# Fitting an antibody to the helices of an anti-sigma factor antagonist

The surface this antibody covers is mostly helical. One stretch offers leucines beside a histidine and an arginine, while another offers small hydrophobic side chains, an aspartate and, in a loop, a glutamate. It belongs to the anti-sigma B factor antagonist, or stage II sporulation protein AA, of Nonomuraea solani.

Target sequence: MVLDLGGLTFMDSTGLHVLLRVHGDVRRQGSFLHLAAVRDLPARLLQITEVWDALNIHPSTEAAITTLLDTQALIPRPRRLA

Starting antibody Fv: VH: QVQLQESGPGLVKPSETLSLTCTVSGYSITSGYRWNWIRQPFGKGLEWMGYINSRGNTDFNPSLKNRVTISRDTSKNQFSLKLSSVTAADTAVYYCARIELVGSLGYWGQGTTVTVSS VL: DIQMTQSPSSLSASVGDRVTITCRASQDIDHFLNWYQQKPGKAPKLLIYYTEFLESGVPSRFSGSGSGTDYTFTISSLQPEDIATYFCQQTGGSTSTFGGGTKLEIK

The predicted pose of the binder on its target:
Amino acid sequence: MVLDLGGLTFMDSTGLHVLLRVHGDVRRQGSFLHLAAVRDLPARLLQITEVWDALNIHPSTEAAITTLLDTQALIPRPRRLA
Amino acid sequence: QVQLQESGPGLVKPSETLSLTCTVSGYSITSGYRWNWIRQPFGKGLEWMGYINSRGNTDFNPSLKNRVTISRDTSKNQFSLKLSSVTAADTAVYYCARIELVGSLGYWGQGTTVTVSS
Amino acid sequence: DIQMTQSPSSLSASVGDRVTITCRASQDIDHFLNWYQQKPGKAPKLLIYYTEFLESGVPSRFSGSGSGTDYTFTISSLQPEDIATYFCQQTGGSTSTFGGGTKLEIK
Repeated sequence: MVLDLGGLTFMDSTGLHVLLRVHGDVRRQGSFLHLAAVRDLPARLLQITEVWDALNIHPSTEAAITTLLDTQALIPRPRRLA
Repeated sequence: QVQLQESGPGLVKPSETLSLTCTVSGYSITSGYRWNWIRQPFGKGLEWMGYINSRGNTDFNPSLKNRVTISRDTSKNQFSLKLSSVTAADTAVYYCARIELVGSLGYWGQGTTVTVSS
Repeated sequence: DIQMTQSPSSLSASVGDRVTITCRASQDIDHFLNWYQQKPGKAPKLLIYYTEFLESGVPSRFSGSGSGTDYTFTISSLQPEDIATYFCQQTGGSTSTFGGGTKLEIK
């Protein structure tokens, strides 16, 4: 699943809670959450709360989709984060 | 699979420096996350001591004042704890651990007991 | 530092019972609270992160809830393998601190 956050200029604890719920739900379905185009303030929140390294972060939606398609082709890739 | 393993002397004399090393396998300590030391005195709760992050920056529990140093050897994928001027109160089980999400500690070493005694 | 008051310090319950453990923070920690299980001679094991989310592989009988300063950990139907000490951890402050622990026994 890819979420494009390019339009999100701010994130608070409510937004973080939703993101962690989506992360958990996607993982239970056997998939990974990918975030694209994360802006400065939301990125800072994800970094100080130590979520950044645990998620699949991409500079654009296109980069995220490319990574997702490569993973689904069953080509071994280095794990982005734990 | 990510694994952490503590190593170091189990006995340290009072006033000396306690020195422990955590060896990490399955993930490079320079690739992400914060790499932590936590201790547990016998019969007591857990105490966070400090971390070193993937860029080499450190932060420490202020209750341990200036006694804690955390460093790394990236060529061996290891990070280390030094605790100076130890007393009997520093007798504990020492764990290394990796912070995962929101400060949670998902990967722990087995722990190593350090006794401070003459 | 944010102090964590965990209660009870010890608890005895029967298999199948609902078990509840609470942690109270000295100030608002805004859901930055995690729960751990520790068996004798072992490292702590993460069960729940950010108040309510189960770590991978953790059975669904474990749950967490709370907000502000008051947080609750629940085992819906106690199993024999749940004998352990349970700790909360706050990560909402600059220094992470742990609750004093709850020793859970089966009677």

Every structure and binding outcome here is computed, not measured. Numbering runs sequentially along each chain. Antibody residues are marked heavy or light, and all others are the target's.

At the start, the light chain covers S13, L16, H17, L20, R21 and T49, and the heavy chain lies along T49 to A54. Each mutant is compared with the working design, the best so far.

## 1. Heavy G103R

Heavy G103, in CDR-H3, hydrogen-bonds to E50 through its backbone. What's the likely effect of an arginine here?

Result: Likely a loss in binding. No reliable pose emerges, but the loop may lack room for a long side chain, however attractive its charge.

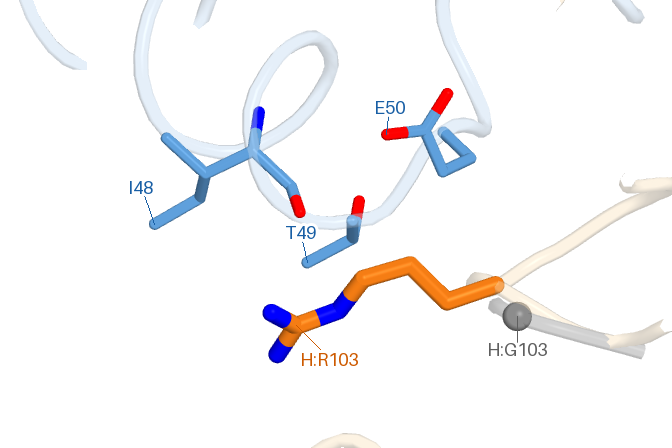
Heavy G103R, old residue in gray and new in orange, with target I48, T49 and E50 in blue. Dashes in these pictures mark polar contacts in a single prediction; some don't hold up in repeat predictions, and the text doesn't count them.

## 2. Heavy Y33I

Heavy Y33, in CDR-H1, rests against D53 and hydrogen-bonds with it through both backbone and side chain. Would the isoleucine mutant bind less well than the working design?

Result: Yes, it is predicted to bind less well. Its placement is uncertain, though it plausibly misses the tyrosine's ring and hydroxyl.

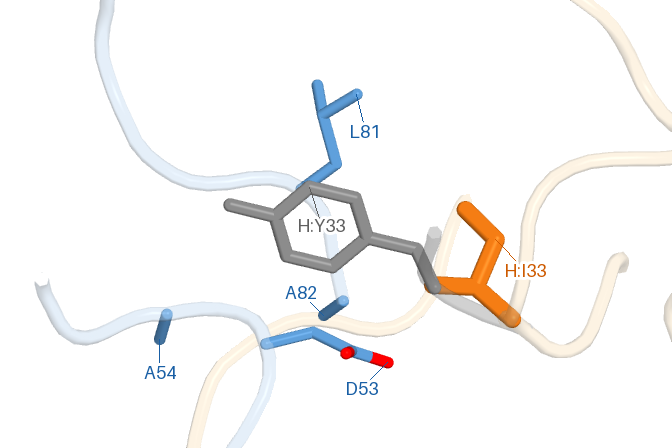
Heavy Y33I with target D53 and A54.

## 3. Light F53Y

Light F53, in CDR-L2, lies against H17, L20 and R21. Can we order the tyrosine mutant without worrying about losing binding?

Result: No, predicted binding drops. Only a hydroxyl is added, and without a dependable pose we cannot see why it hurts.

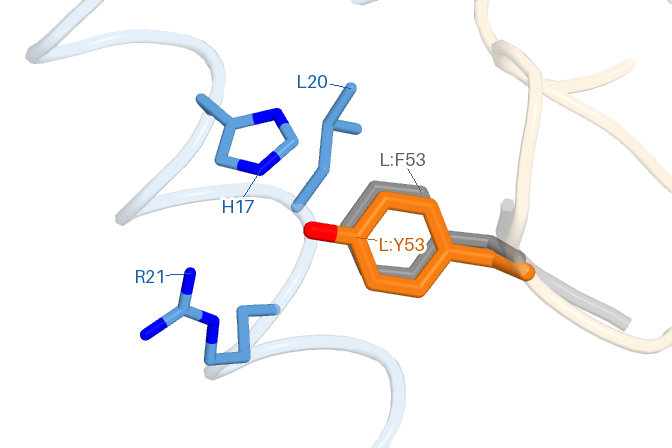
Light F53Y with target H17, L20 and R21.

## 4. Heavy I99T

Heavy I99, in CDR-H3, presses against E50. Should we expect a threonine to boost binding?

Result: No, expect a decline. The new contacts are unclear, but glutamate has a hydrocarbon stem, which may prefer a nonpolar neighbour.

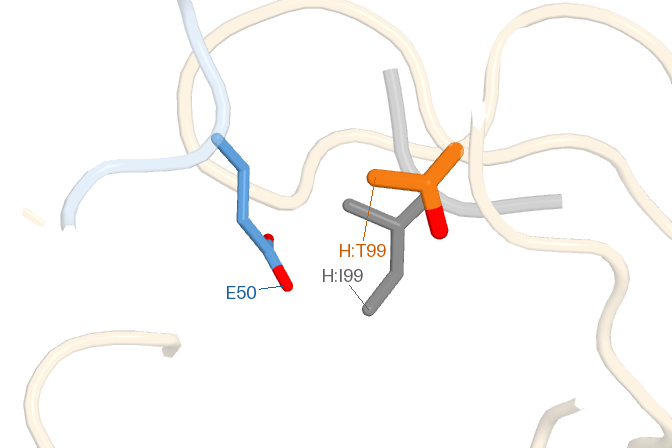
Heavy I99T with target E50.

## 5. Heavy V102L and light F32L

Heavy V102, in CDR-H3, shares a backbone hydrogen bond with T49. Light F32, in CDR-L1, covers L16 and T49. What happens to affinity when both become leucine?

Result: Predicted affinity falls. The mutant has no convincing pose, and either mutation could be responsible.

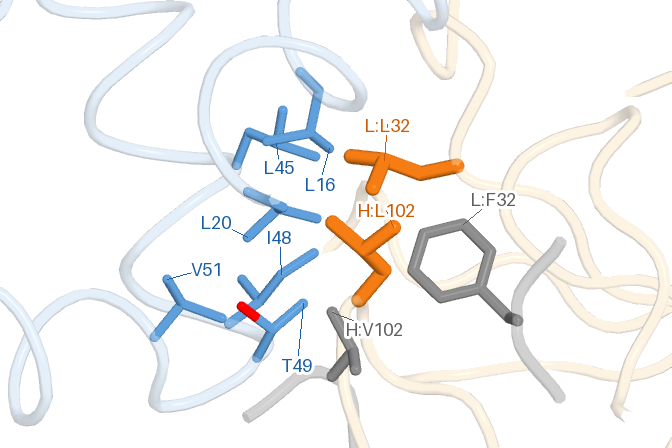
Heavy V102L and light F32L with target residues including L16, L20 and T49.

## 6. Heavy I99V and L101I

Our working design is still the starting one. In CDR-H3, heavy I99 touches E50, and heavy L101 sits on V51 and A54. With valine and isoleucine in their places, does the antibody hold on as well as before?

Result: Yes, and even better, by prediction. This becomes the working design. Heavy V99 still touches E50, while heavy I101 adds L20 to V51 and A54. The backbone bond of heavy V102 moves from T49 to E50, and heavy G103 loses its bond to E50. The loop seems to settle into a better fit, though neither mutation can take the credit alone.

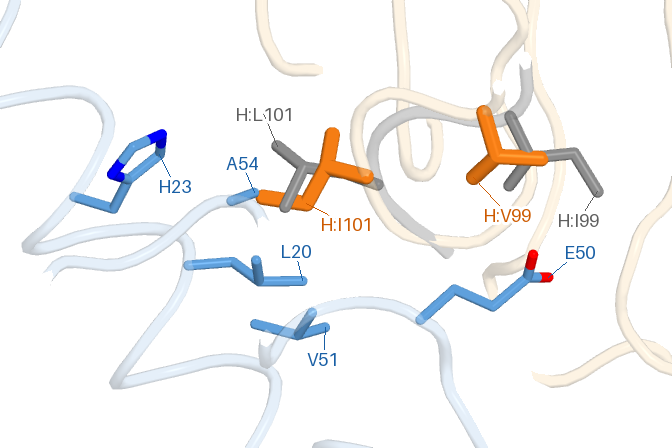
Heavy I99V and L101I with target L20, H23, E50, V51 and A54.

## 7. Heavy R34K and light E55W

Heavy R34, in CDR-H1, lies against E50 and forms a salt bridge with it. Light E55, in CDR-L2, pairs similarly with R27. What's the likely effect of lysine at the first site and tryptophan at the second?

Result: Likely a large loss in binding, with no trustworthy pose. Tryptophan cannot form a salt bridge, and lysine has less reach than arginine, so both may contribute.

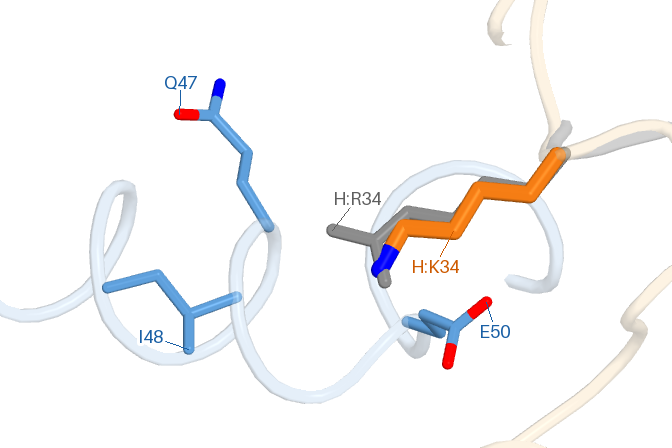
Heavy R34K, laid onto the earlier design's pose, with target Q47, I48 and E50.

## 8. Light F32W and Y49T

Light F32 covers L16 and T49, while light Y49, in the framework, just grazes H23 and G24. Would a mutant that enlarges the first and shrinks the second bind less well?

Result: Yes, far less well in the prediction, and it cannot be placed with confidence. Both mutants replacing light F32 have lost ground, hinting that phenylalanine fits, but each carries another mutation.

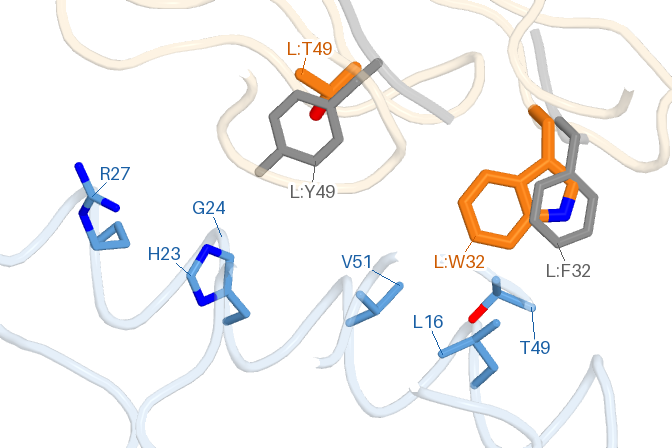
Light F32W and Y49T with target residues including L16, H23, G24 and T49.

## 9. Light E52D

Light E52, in CDR-L2, forms a salt bridge with R21. Can we swap in aspartate without worrying about losing binding?

Result: No, binding is expected to drop. The geometry is unresolved, but the shorter acid may struggle to reach R21.

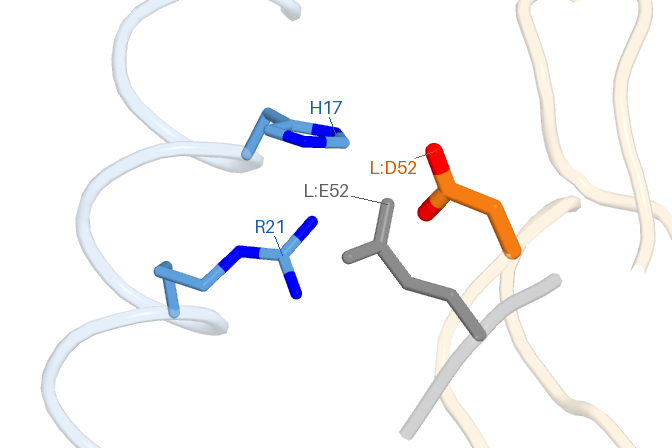
Light E52D with target H17 and R21.

## 10. Heavy Y51K

Heavy Y51, in CDR-H2, makes no consistent contact with the target. Should we expect a lysine to boost binding?

Result: Yes, a boost is predicted, and the mutation joins the working design. Heavy K51 forms a salt bridge with E50. The gain probably comes from a flexible, positive side chain reaching an acid that tyrosine leaves untouched.

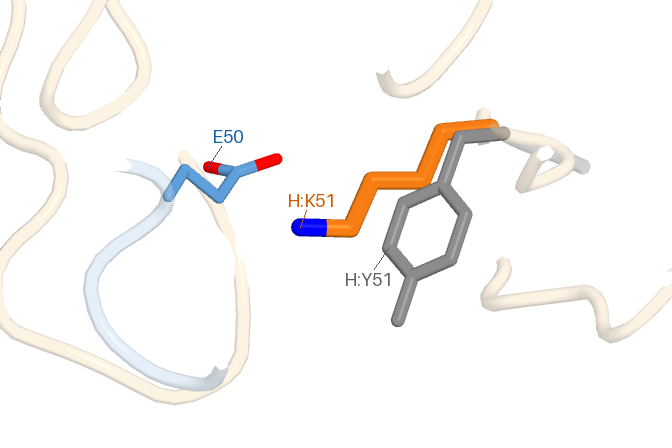
Heavy Y51K with target E50.

## 11. Light Y50F and F53Y

In CDR-L2, light Y50 rests on L16, H17 and L20, and light F53 on H17, L20 and R21. What happens to affinity when the first ring loses a hydroxyl and the second gains one?

Result: Computed affinity falls. Light F50 lets go of L16. Light Y53 trades packing against H17 for hydrogen bonds to it, and light H31 now touches H17. The new contacts may not repay the lost packing.

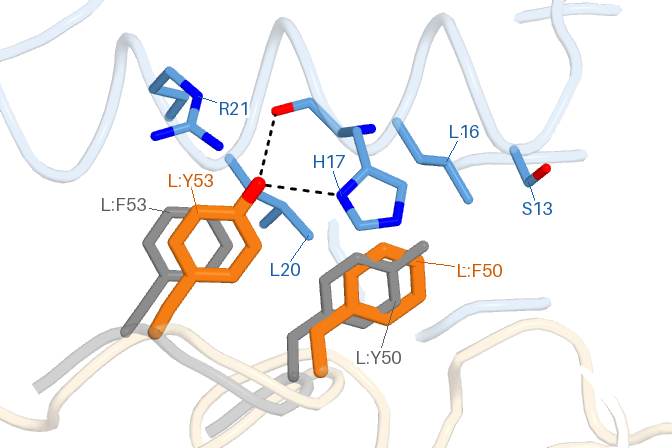
Light Y50F and F53Y with target S13, L16, H17, L20 and R21.

## 12. Light F53Y

Now take light F53Y alone, with the heavy chain of the current working design. The phenylalanine again lies against H17, L20 and R21. Does this mutant hold on as well as before?

Result: No, it is modelled to hold on less well. Light Y53 keeps those neighbours and adds hydrogen bonds to H17, so the contacts don't explain the loss. Perhaps stripping water from the hydroxyl costs more than the bonds return.

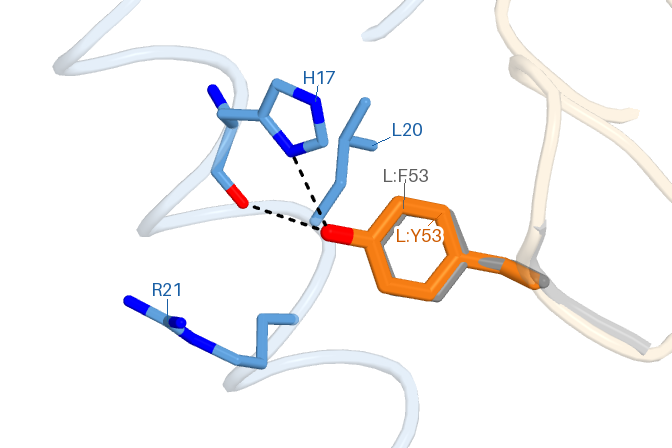
Light F53Y with target H17, L20 and R21.

## 13. Heavy V99L and light T95P

Heavy V99 touches E50, while light T95, in CDR-L3, has no regular partner on the target. What's the likely effect of leucine and proline, respectively?

Result: A large predicted loss in binding. Heavy L99 still touches E50, light P95 stays uninvolved, and heavy R34 even gains a salt bridge with D53. These contacts leave the loss unexplained, though leucine's shape or proline's rigidity could strain a loop.

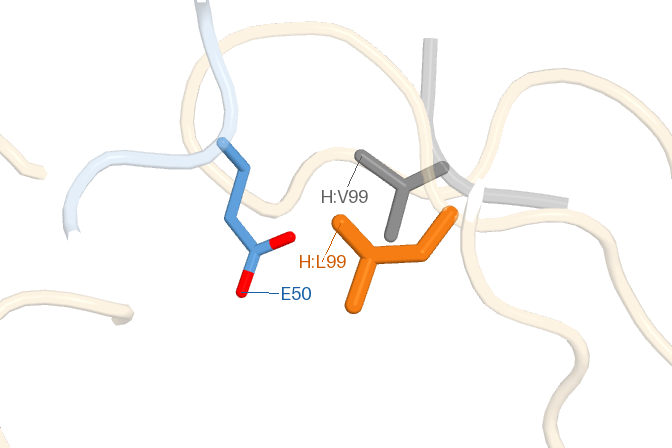
Heavy V99L with target E50.

## 14. Heavy I101F and light G93S

Heavy I101 nestles among L20, V51 and A54. Light G93, in CDR-L3, makes no lasting target contact. Would the mutant with phenylalanine and serine bind less well?

Result: Yes, it is predicted to bind far less well. Heavy F101 keeps its neighbours and adds H23 and L55, while light S93 gains no steady partner. Touching more need not mean fitting better: the ring may crowd the site, or serine may restrict its own loop.

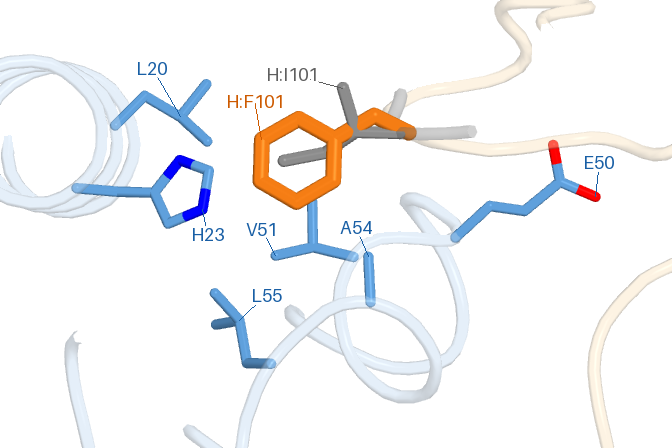
Heavy I101F with target L20, H23, E50, V51, A54 and L55.

## 15. Heavy R34N and D59N

Heavy R34 lies against E50 in a salt bridge, and heavy D59, in CDR-H2, has no stable target contact. Can we order asparagine at both without worrying about losing binding?

Result: Yes, predicted binding improves, and both mutations enter the working design. Heavy N34 still touches E50 and now hydrogen-bonds to it. With heavy K51 supplying a positive charge, a compact neutral partner may suffice. Removing the acid at heavy 59 might also ease repulsion of E50, but we cannot separate the two effects.

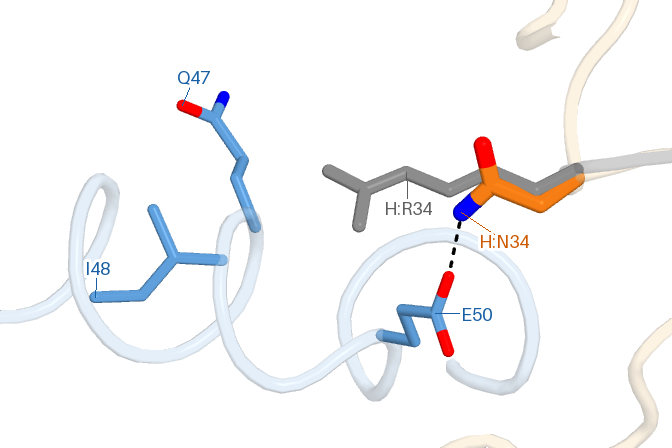
Heavy R34N with target Q47, I48 and E50.

## 16. Light D30H and F53W

Light D30, in CDR-L1, hydrogen-bonds to S13, and light F53 covers H17, L20 and R21. Should we expect histidine and tryptophan there to boost binding?

Result: No, expect a decline. Light H30 only brushes S13. Light W53 keeps R21 but leaves H17 and L20 for G24 and R28, and heavy I101 exchanges L20 for H23. Light H31 and Y50 make new interactions with H17, which may not offset the reduced contact with L20 and S13.

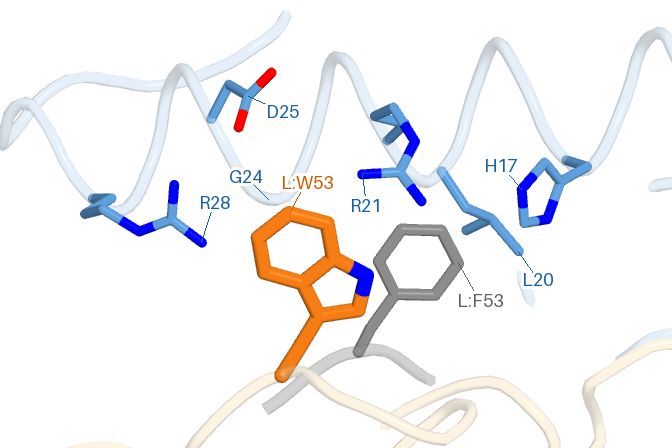
Light F53W with target H17, L20, R21, G24, D25 and R28.

## What this target wants

The best design is mutant 15, carrying heavy R34N, Y51K, D59N, I99V and L101I with an unchanged light chain. It is predicted to bind far better than the start, with moderate confidence in the modelled interface.

Final sequence: VH: QVQLQESGPGLVKPSETLSLTCTVSGYSITSGYNWNWIRQPFGKGLEWMGKINSRGNTNFNPSLKNRVTISRDTSKNQFSLKLSSVTAADTAVYYCARVEIVGSLGYWGQGTTVTVSS VL: DIQMTQSPSSLSASVGDRVTITCRASQDIDHFLNWYQQKPGKAPKLLIYYTEFLESGVPSRFSGSGSGTDYTFTISSLQPEDIATYFCQQTGGSTSTFGGGTKLEIK

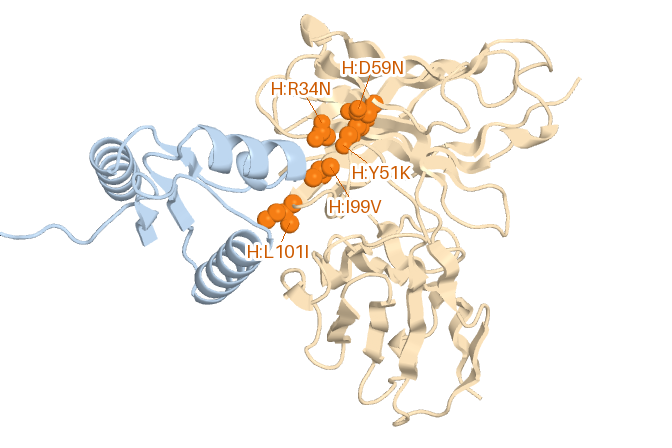
The final complex, target in pale blue and antibody in pale orange, with side chains that differ from the start as orange spheres.

The predictions favor surrounding E50 with complementary partners: a lysine at heavy 51, a hydrogen-bonding asparagine at heavy 34 (tested only with heavy N59), a small nonpolar side chain at heavy 99 and the backbone of heavy V102. Nearby, they favor a medium aliphatic side chain at heavy 101 against L20, V51 and A54, tyrosine at heavy 33 against D53, and glycine at heavy 103.

Across L16, H17 and L20, they favor the original rings of light F32, Y50 and F53, flanked by light D30 at S13 and a full-length glutamate at light 52 for R21.

They argue against arginine at heavy 103, isoleucine at heavy 33, threonine at heavy 99, a shorter acid at light 52 and a hydroxyl on light F53. Larger side chains at heavy 99 or 101, or tryptophan at light 32, 53 or 55, also look risky, although that evidence comes only from paired mutations.